# Mutating a minibinder against molybdenum cofactor cytidylyltransferase

The target is molybdenum cofactor cytidylyltransferase from Gammaproteobacteria.

Target sequence: MTSEHRPRVLVLVMAAGFSRRFGITDKRTAILADGRSLLAATLSQLSSPTGASYQLAVVIRPEDDVVALGIPEHLRVLRAPAAADGLGASIADAVRAVADDAAFADVDSLAIMLGDMPAIHADTLTALIDAASRGQIVRPRYRDQPGHPVLFGRDFWGELGGLSGDEGGRTLLKANADCLLYIDLDDGGVVADIDTPEQLAQLSH

Starting binder: MRLYTVTVNVRMRITEGGEERELLERYELQILVPDGDEEAIRRIVEAFLERYLRRRGFRYESVEVLSIEE

Predicted complex (target, then binder):
């Protein structure tokens, strides 16, 4: 590993638009059995050891307190001014910020990791990253079900930057089906949602 | 698993210019655990506070659990 070569893929953890689930006022700050917040545990799982094949940033609301959320000091933070307008607006804000930031000049693909996704296997993320390129959209598939995260090559960032409201990437995926590469994986985490306290607790292992 | 809202008073110390000061703050926390055993909840709160306060430059001293509500 060389400290001067930056990975071409940036994983964005979309954490600006957490909705209430399980009766939680702010799902990001729910404290798990080991004392970490849900967001901190998620970020810790994604913070690979030395030699990581991707860069990592978290997208939060303009008013969020990084310490209260448990966000590590060295993790790149992007703030989404239009986060209150919905997920599409948050993605658009983040993509524009990345595109304009010299620190990400070597990045040519974004992995959009939704904040309520369960942990996926490290090998799953590696396989998706290995398939990524600036002209491709890469999506996992588990037993014929399309999953998440979706990786968007840099050629598609203009369209991502145009998202508004609660728009996700679905319309963009349909419009660019010819550039969509599916990676078949044996990891049910790519199609699973955290819908119950039991599933949420699994993040503390 | 059950979600609890826990209200705590936290005693902490900060050193400013070689002088220690005591601070008392109240927090409302949401905690996800199998049951509402107060001792278990206290340990979880203490682990969280240790991480949180250390990063803000405060030294955690003690915590008093005021309420645990499901």
């Amino acid at each position: 590993m060389t400290s001067e070569h930056r990975p071409r893929v940036l994983v964005l953890v979309m954490a600006a638009g957490f909705s209430r689930r399980f009766g939680i006022t702010d799902k990001r700050t729910a404290i798990l059995a080991d004392g970490r917040s849900l967001l901190a545990a998620t970020l810790s799982q994604l913070s690979s050891p030395t030699g990581a094949s991707y860069q990592l940033a978290v997208v939060i609301r303009p008013e969020d307190d990084v310490v209260a959320l448990g966000i590590p000091e060295h993790l790149r933070v992007l703030r989404a001014p239009a986060a209150a307008d919905g997920l599409g607006a948050s993605i658009a804000d983040a993509v524009r910020a990345v595109a304009d930031d010299a620190a990400f000049a070597d990045v040519d693909s974004l992995a959009i990791m939704l904040g309520d996704m369960p942990a996926i296997h490290a090998d799953t993320l590696t396989a998706l990253i290995d398939a990524a390129s600036r002209g491709q959209i890469v999506r996992p598939r588990y037993r014929d079900q399309p999953g998440h995260p979706v990786l968007f090559g840099r050629d598609f960032w203009g369209e991502l930057g145009g998202l508004s409201g609660d728009e996700g990437g679905r319309t963009l995926l349909k419009a660019n089906a010819d550039c969509l590469l599916y990676i078949d994986l044996d990891d049910g985490g790519v199609v699973a949602d955290i819908d119950t306290p039991e599933q949420l607790a699994q993040l503390s292992h | 698993m059950r979600l609890y809202t826990v209200t705590v008073n936290v005693r902490m110390r900060i050193t400013e210019g070689g002088e220690e000061r005591e601070l008392l703050e109240r927090y409302e926390l949401q905690i996800l655990v199998p049951d509402g055993d107060e001792e278990a909840i206290r340990r979880i709160v203490e682990a969280f506070l240790e991480r949180y306060l250390r990063r803000r430059g405060f030294r955690y001293e003690s915590v008093e659990v005021l309420s645990i509500e499901e």

Every structure here, and every gain, loss or tie, is a computational estimate rather than a measurement.

## Round 1

The mutation Y52->L replaces a tyrosine in the binder's first helix that rests against target V67 and A68. What it produces is weaker predicted binding, so the starting design remains the baseline. The variant cannot be placed reliably on the target. In these surroundings, leucine may cover the small hydrophobic patch less well than the broad ring does.

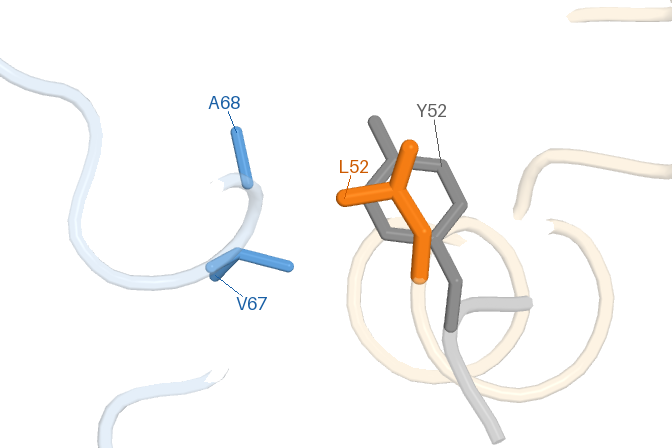
Y52->L beside target V67 and A68, with the old side chain gray, the new one orange and target residues blue. Each close-up shows one of several predicted models, with close polar atoms joined by dashes; the text counts only contacts that most of the models share.

## Round 2

A47->I enlarges an alanine in the same helix that only grazes target D34 and G35. In terms of predicted binding, this improves on the baseline and is carried forward. I47 settles against target G35, although binder R51 loses its hydrogen bond to the target's D34 backbone. Glycine leaves the backbone exposed, and the larger side chain probably fills the space over it.

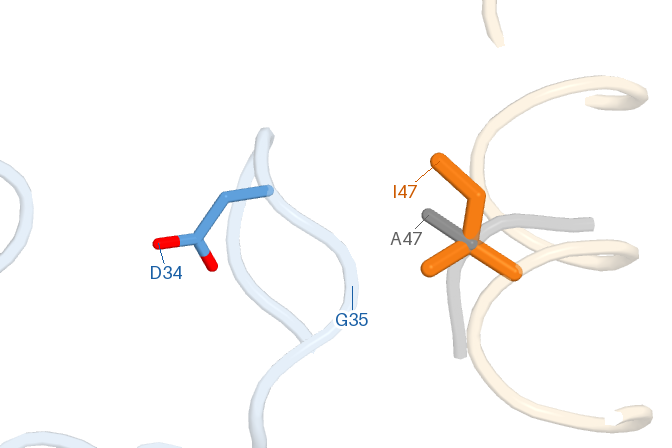
A47->I beside target D34 and G35.

## Round 3

This round combines L32->I, F48->Y and R51->Y. Binder L32, in the second strand, pairs its backbone with target I31 and contacts P197 and L200. Binder F48 leans on target I31, while R51 skims G35 and R36.

Overall, the trio is a predicted setback and is dropped. I32 and Y48 keep those contacts, and Y51 reaches target G70. Nothing in these contacts clearly explains the decline.

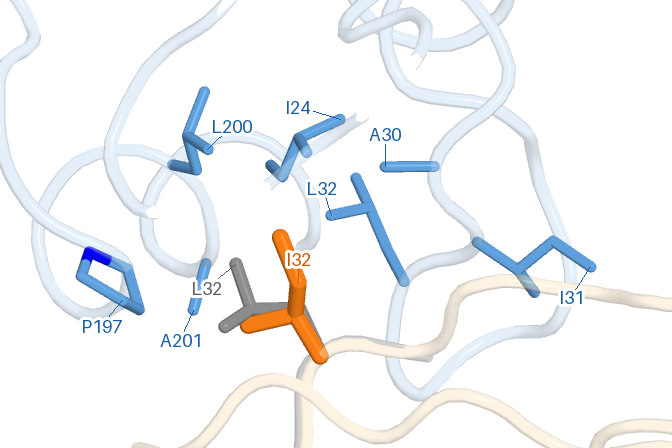
L32->I amid target I31, L32, P197 and L200.

## Round 4

Next come L3->F, L32->M and Y52->I. Binder L3, in the first strand, touches target F22, L32 touches I31, P197 and L200, and Y52 covers V67 and A68.

Versus the baseline, this variant is predicted to be a far weaker binder and is discarded. No dependable binding arrangement emerges. All three side chains stay hydrophobic, so shape may matter, but the blame cannot be assigned.

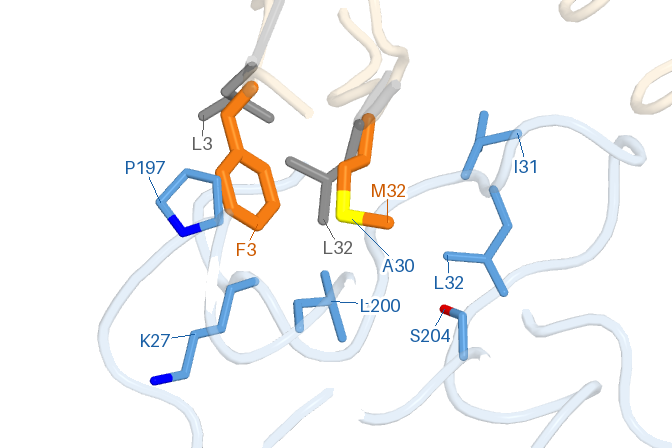
L32->M and L3->F near target I31, L32, P197 and L200.

## Round 5

L3->I, Q30->I and I44->L alter binder residues that respectively touch target F22, pair backbones with target I31, and rest on target A33.

Predicted affinity falls sharply, and the baseline stands. The variant's position on the target is uncertain. Exchanging leucine and isoleucine preserves size but moves the branch point, which could disturb a close fit, though the loss of polar Q30 may also contribute.

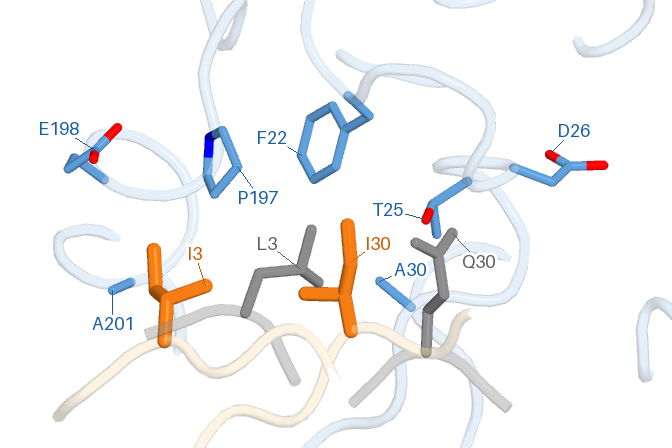
Q30->I and L3->I near target F22, T25, D26 and A30.

## Round 6

I31->V shortens a residue in the binder's second strand that lies against the target's own I31. The result is weaker predicted binding, and isoleucine stays. Valine still reaches target I31, but with one carbon fewer it probably buries less hydrophobic surface.

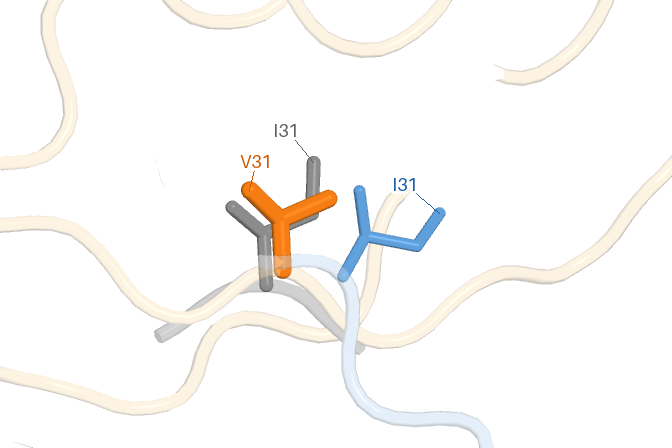
Binder I31->V beside target I31.

## Round 7

L3->I is paired with Y52->H, changing the binder residues that meet target F22 and the V67 and A68 patch. For predicted binding, this is a long step backward, and neither mutation is kept. The complex has no trustworthy model. Histidine's polar ring may suit that nonpolar patch poorly, but I3, also present in round 5, is equally suspect.

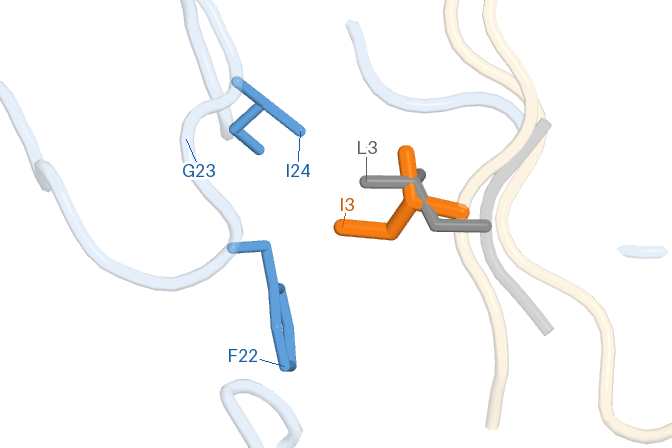
L3->I beside target F22, G23 and I24.

## Round 8

The mutations are I31->Q, L32->A and R51->H. Binder I31 and L32 both engage target I31, L32 also reaches P197 and L200, and R51 brushes G35 and R36.

In sum, the prediction is a large setback, leaving the baseline unchanged. No convincing docked structure appears. Making one strand residue polar and truncating its neighbor plausibly strips away hydrophobic contact, although H51 cannot be cleared.

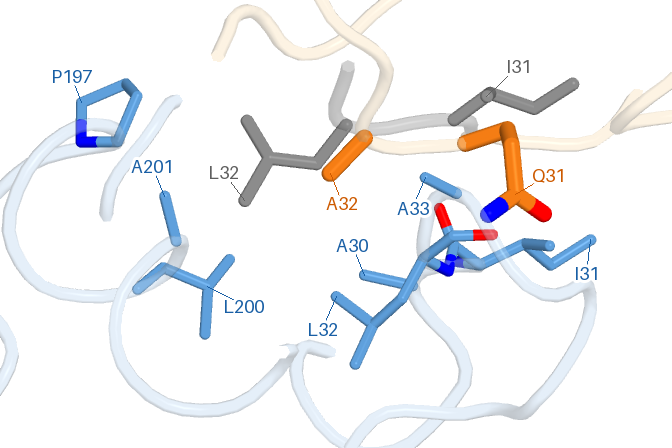
L32->A and I31->Q, overlaid on the earlier design's pose, near target I31, L32, P197 and L200.

## Round 9

V33->W changes a binder strand residue touching target A33, and F48->Q replaces the ring on target I31. Against the baseline, this variant is expected to bind far more weakly and is set aside. How it would sit on the target is unresolved. Tryptophan may crowd a valine-sized space, or glutamine may lack the ring's flat packing surface.

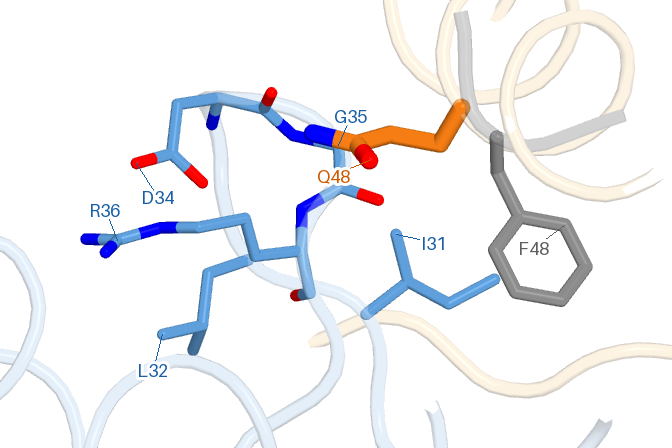
F48->Q, overlaid on the earlier design's pose, near target I31, D34, G35 and R36.

## Round 10

Y52->N and R56->L both fall in the binder's first helix, where Y52 covers target V67 and A68 and R56 lightly touches V67. Modelled affinity drops steeply, so both are rejected. The variant finds no well-defined placement. Asparagine offers little nonpolar surface, and leucine cannot form the salt bridge that R56 makes with target D65 in the starting design. Either could matter.

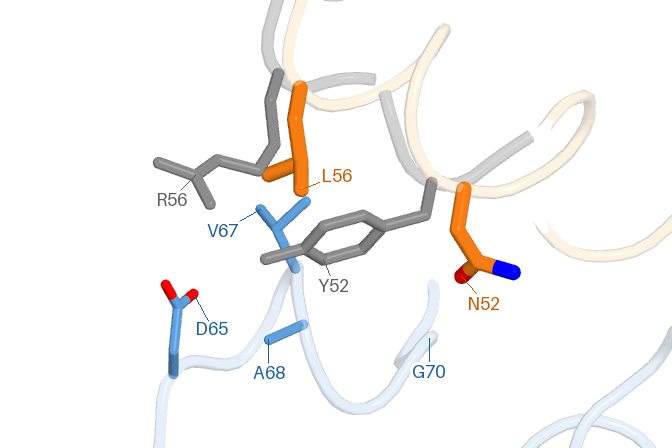
Y52->N and R56->L near target D65, V67, A68 and G70.

## Round 11

This round tests Q30->H, F48->H and F58->K. Binder Q30 pairs its backbone with target I31, F48 presses on that same residue, and F58, in a loop, has no lasting target contact.

Together they produce tighter predicted binding and become the baseline. H30 preserves the backbone pairing, and K58 remains off the interface. H48 still meets target I31, and now also touches G35 and hydrogen bonds to its backbone. A ring that can both pack and bond seems suited to this loop, though no variant isolates its contribution.

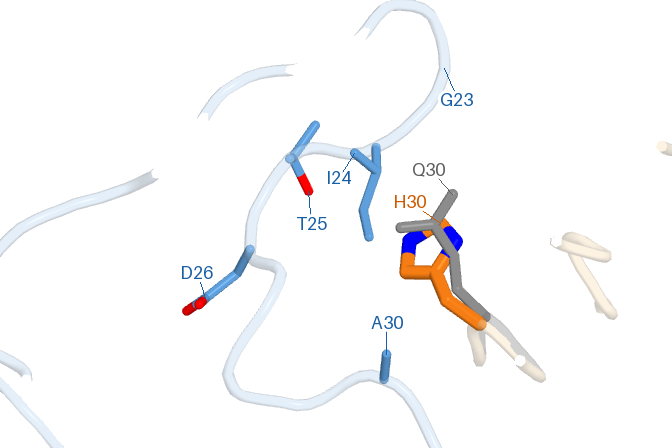
Q30->H near target I24, T25, D26 and A30.

## Round 12

A40->R changes a binder helix residue with no persistent target contact, while Y52->L again replaces the ring over target V67 and A68. In computed binding, the pair improves on the baseline and is adopted.

R40 makes no stable contact, and L52 keeps V67 but not A68. Binder R51 regains its hydrogen bond to target D34 and R55 picks up E73, while binder L32 loses touch with target L32. Since Y52->L alone scores a predicted loss in round 1, the difference presumably lies in R40 or the mutations acquired since.

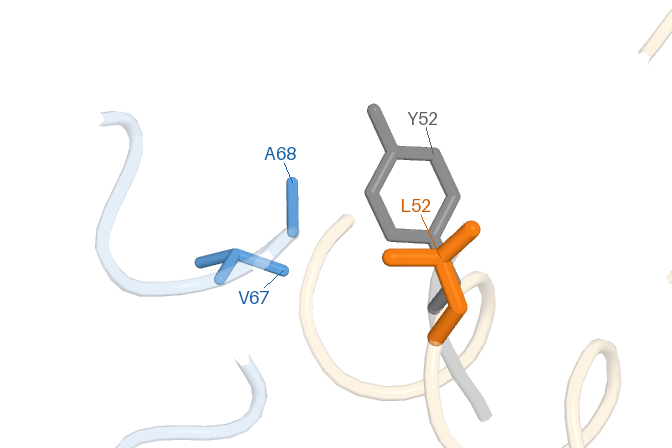
Y52->L beside target V67 and A68.

## Round 13

I31->M revisits the binder strand residue facing target I31. The predicted change is essentially neutral, and the baseline is retained. M31 holds that contact, and binder L32 again touches target L32. Given valine's result, this position seems to need enough hydrophobic bulk more than a particular branching.

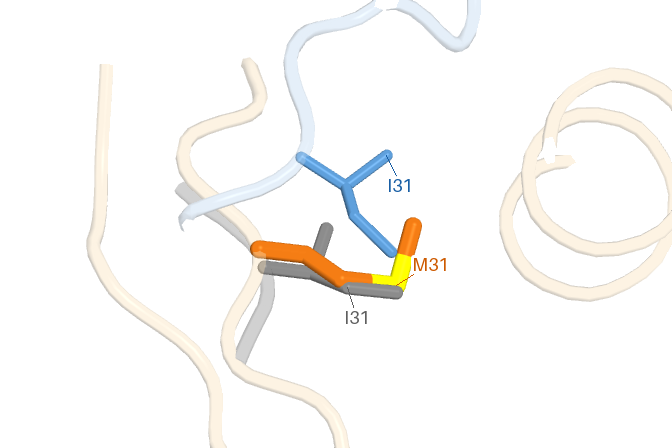
Binder I31->M beside target I31.

## Round 14

H48->Y and R51->E alter neighbors on the binder helix. H48 contacts target I31 and hydrogen bonds to the G35 backbone, while R51 bonds to the backbones of D34 and G35.

Compared with the baseline, the variant is predicted to bind about equally well and is not adopted. Y48 keeps only target I31, E51 disengages, and binder R55 stops packing against E73. The contacts do not explain the tie, which cautions against treating those hydrogen bonds as essential.

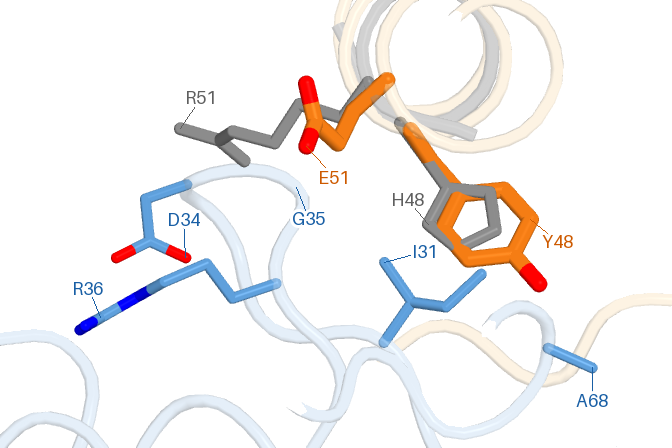
H48->Y and R51->E near target I31, D34, G35 and R36.

## Round 15

M1->L changes the binder's first residue, which touches target A201. It comes with T7->I and I14->V, in the first strand, where neither residue consistently meets the target.

Predicted affinity stays about level, so the baseline holds. L1 spreads over target P197, L200 and A201, while I7 and V14 stay uninvolved. Extra contact at a chain end, which is often mobile, may be worth little.

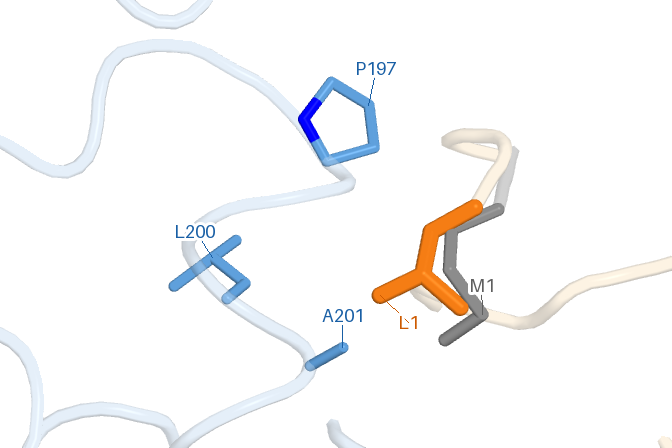
M1->L beside target P197, L200 and A201.

## What the predictions favor

The best design comes from round 12 and carries Q30->H, A40->R, A47->I, F48->H, Y52->L and F58->K. Its interface is modelled with confidence, and its predicted binding is far better than at the start.

Final binder: MRLYTVTVNVRMRITEGGEERELLERYELHILVPDGDEERIRRIVEIHLERLLRRRGKRYESVEVLSIEE

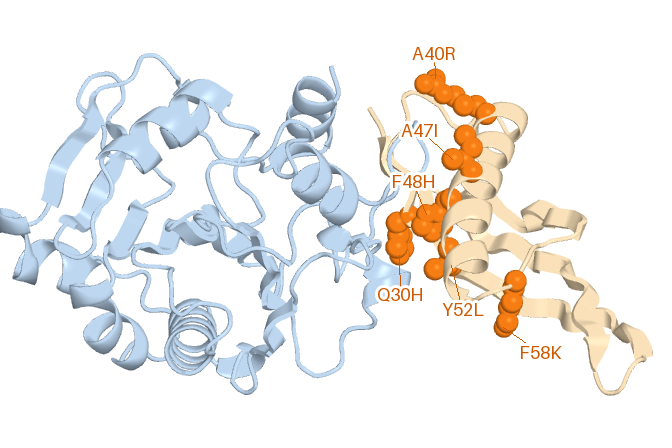
The final complex, with the target pale blue, the binder pale orange and side chains that differ from the start as orange spheres.

The predictions favor a binder strand that pairs with target I31 through the backbones of positions 30 and 32, surrounded by hydrophobic side chains. Binder position 31 suits isoleucine or methionine. Leucines at 3 and 32 meet target F22 and L200, L29 meets I31, and I44 meets A33.

On the binder helix, they favor isoleucine at 47 over target G35, a ring at 48 against target I31, and tyrosine or leucine at 52 against V67, depending on context. R55 and R56 form salt bridges with target E73 and D65, while the hydrogen bonds from R51 appear dispensable.

The clearest mutation to avoid is shortening binder I31 to valine. Replacing L3 or L32, enlarging V33 and putting histidine or asparagine at 52 also accompany predicted losses, but only in combinations, so those warnings are less certain.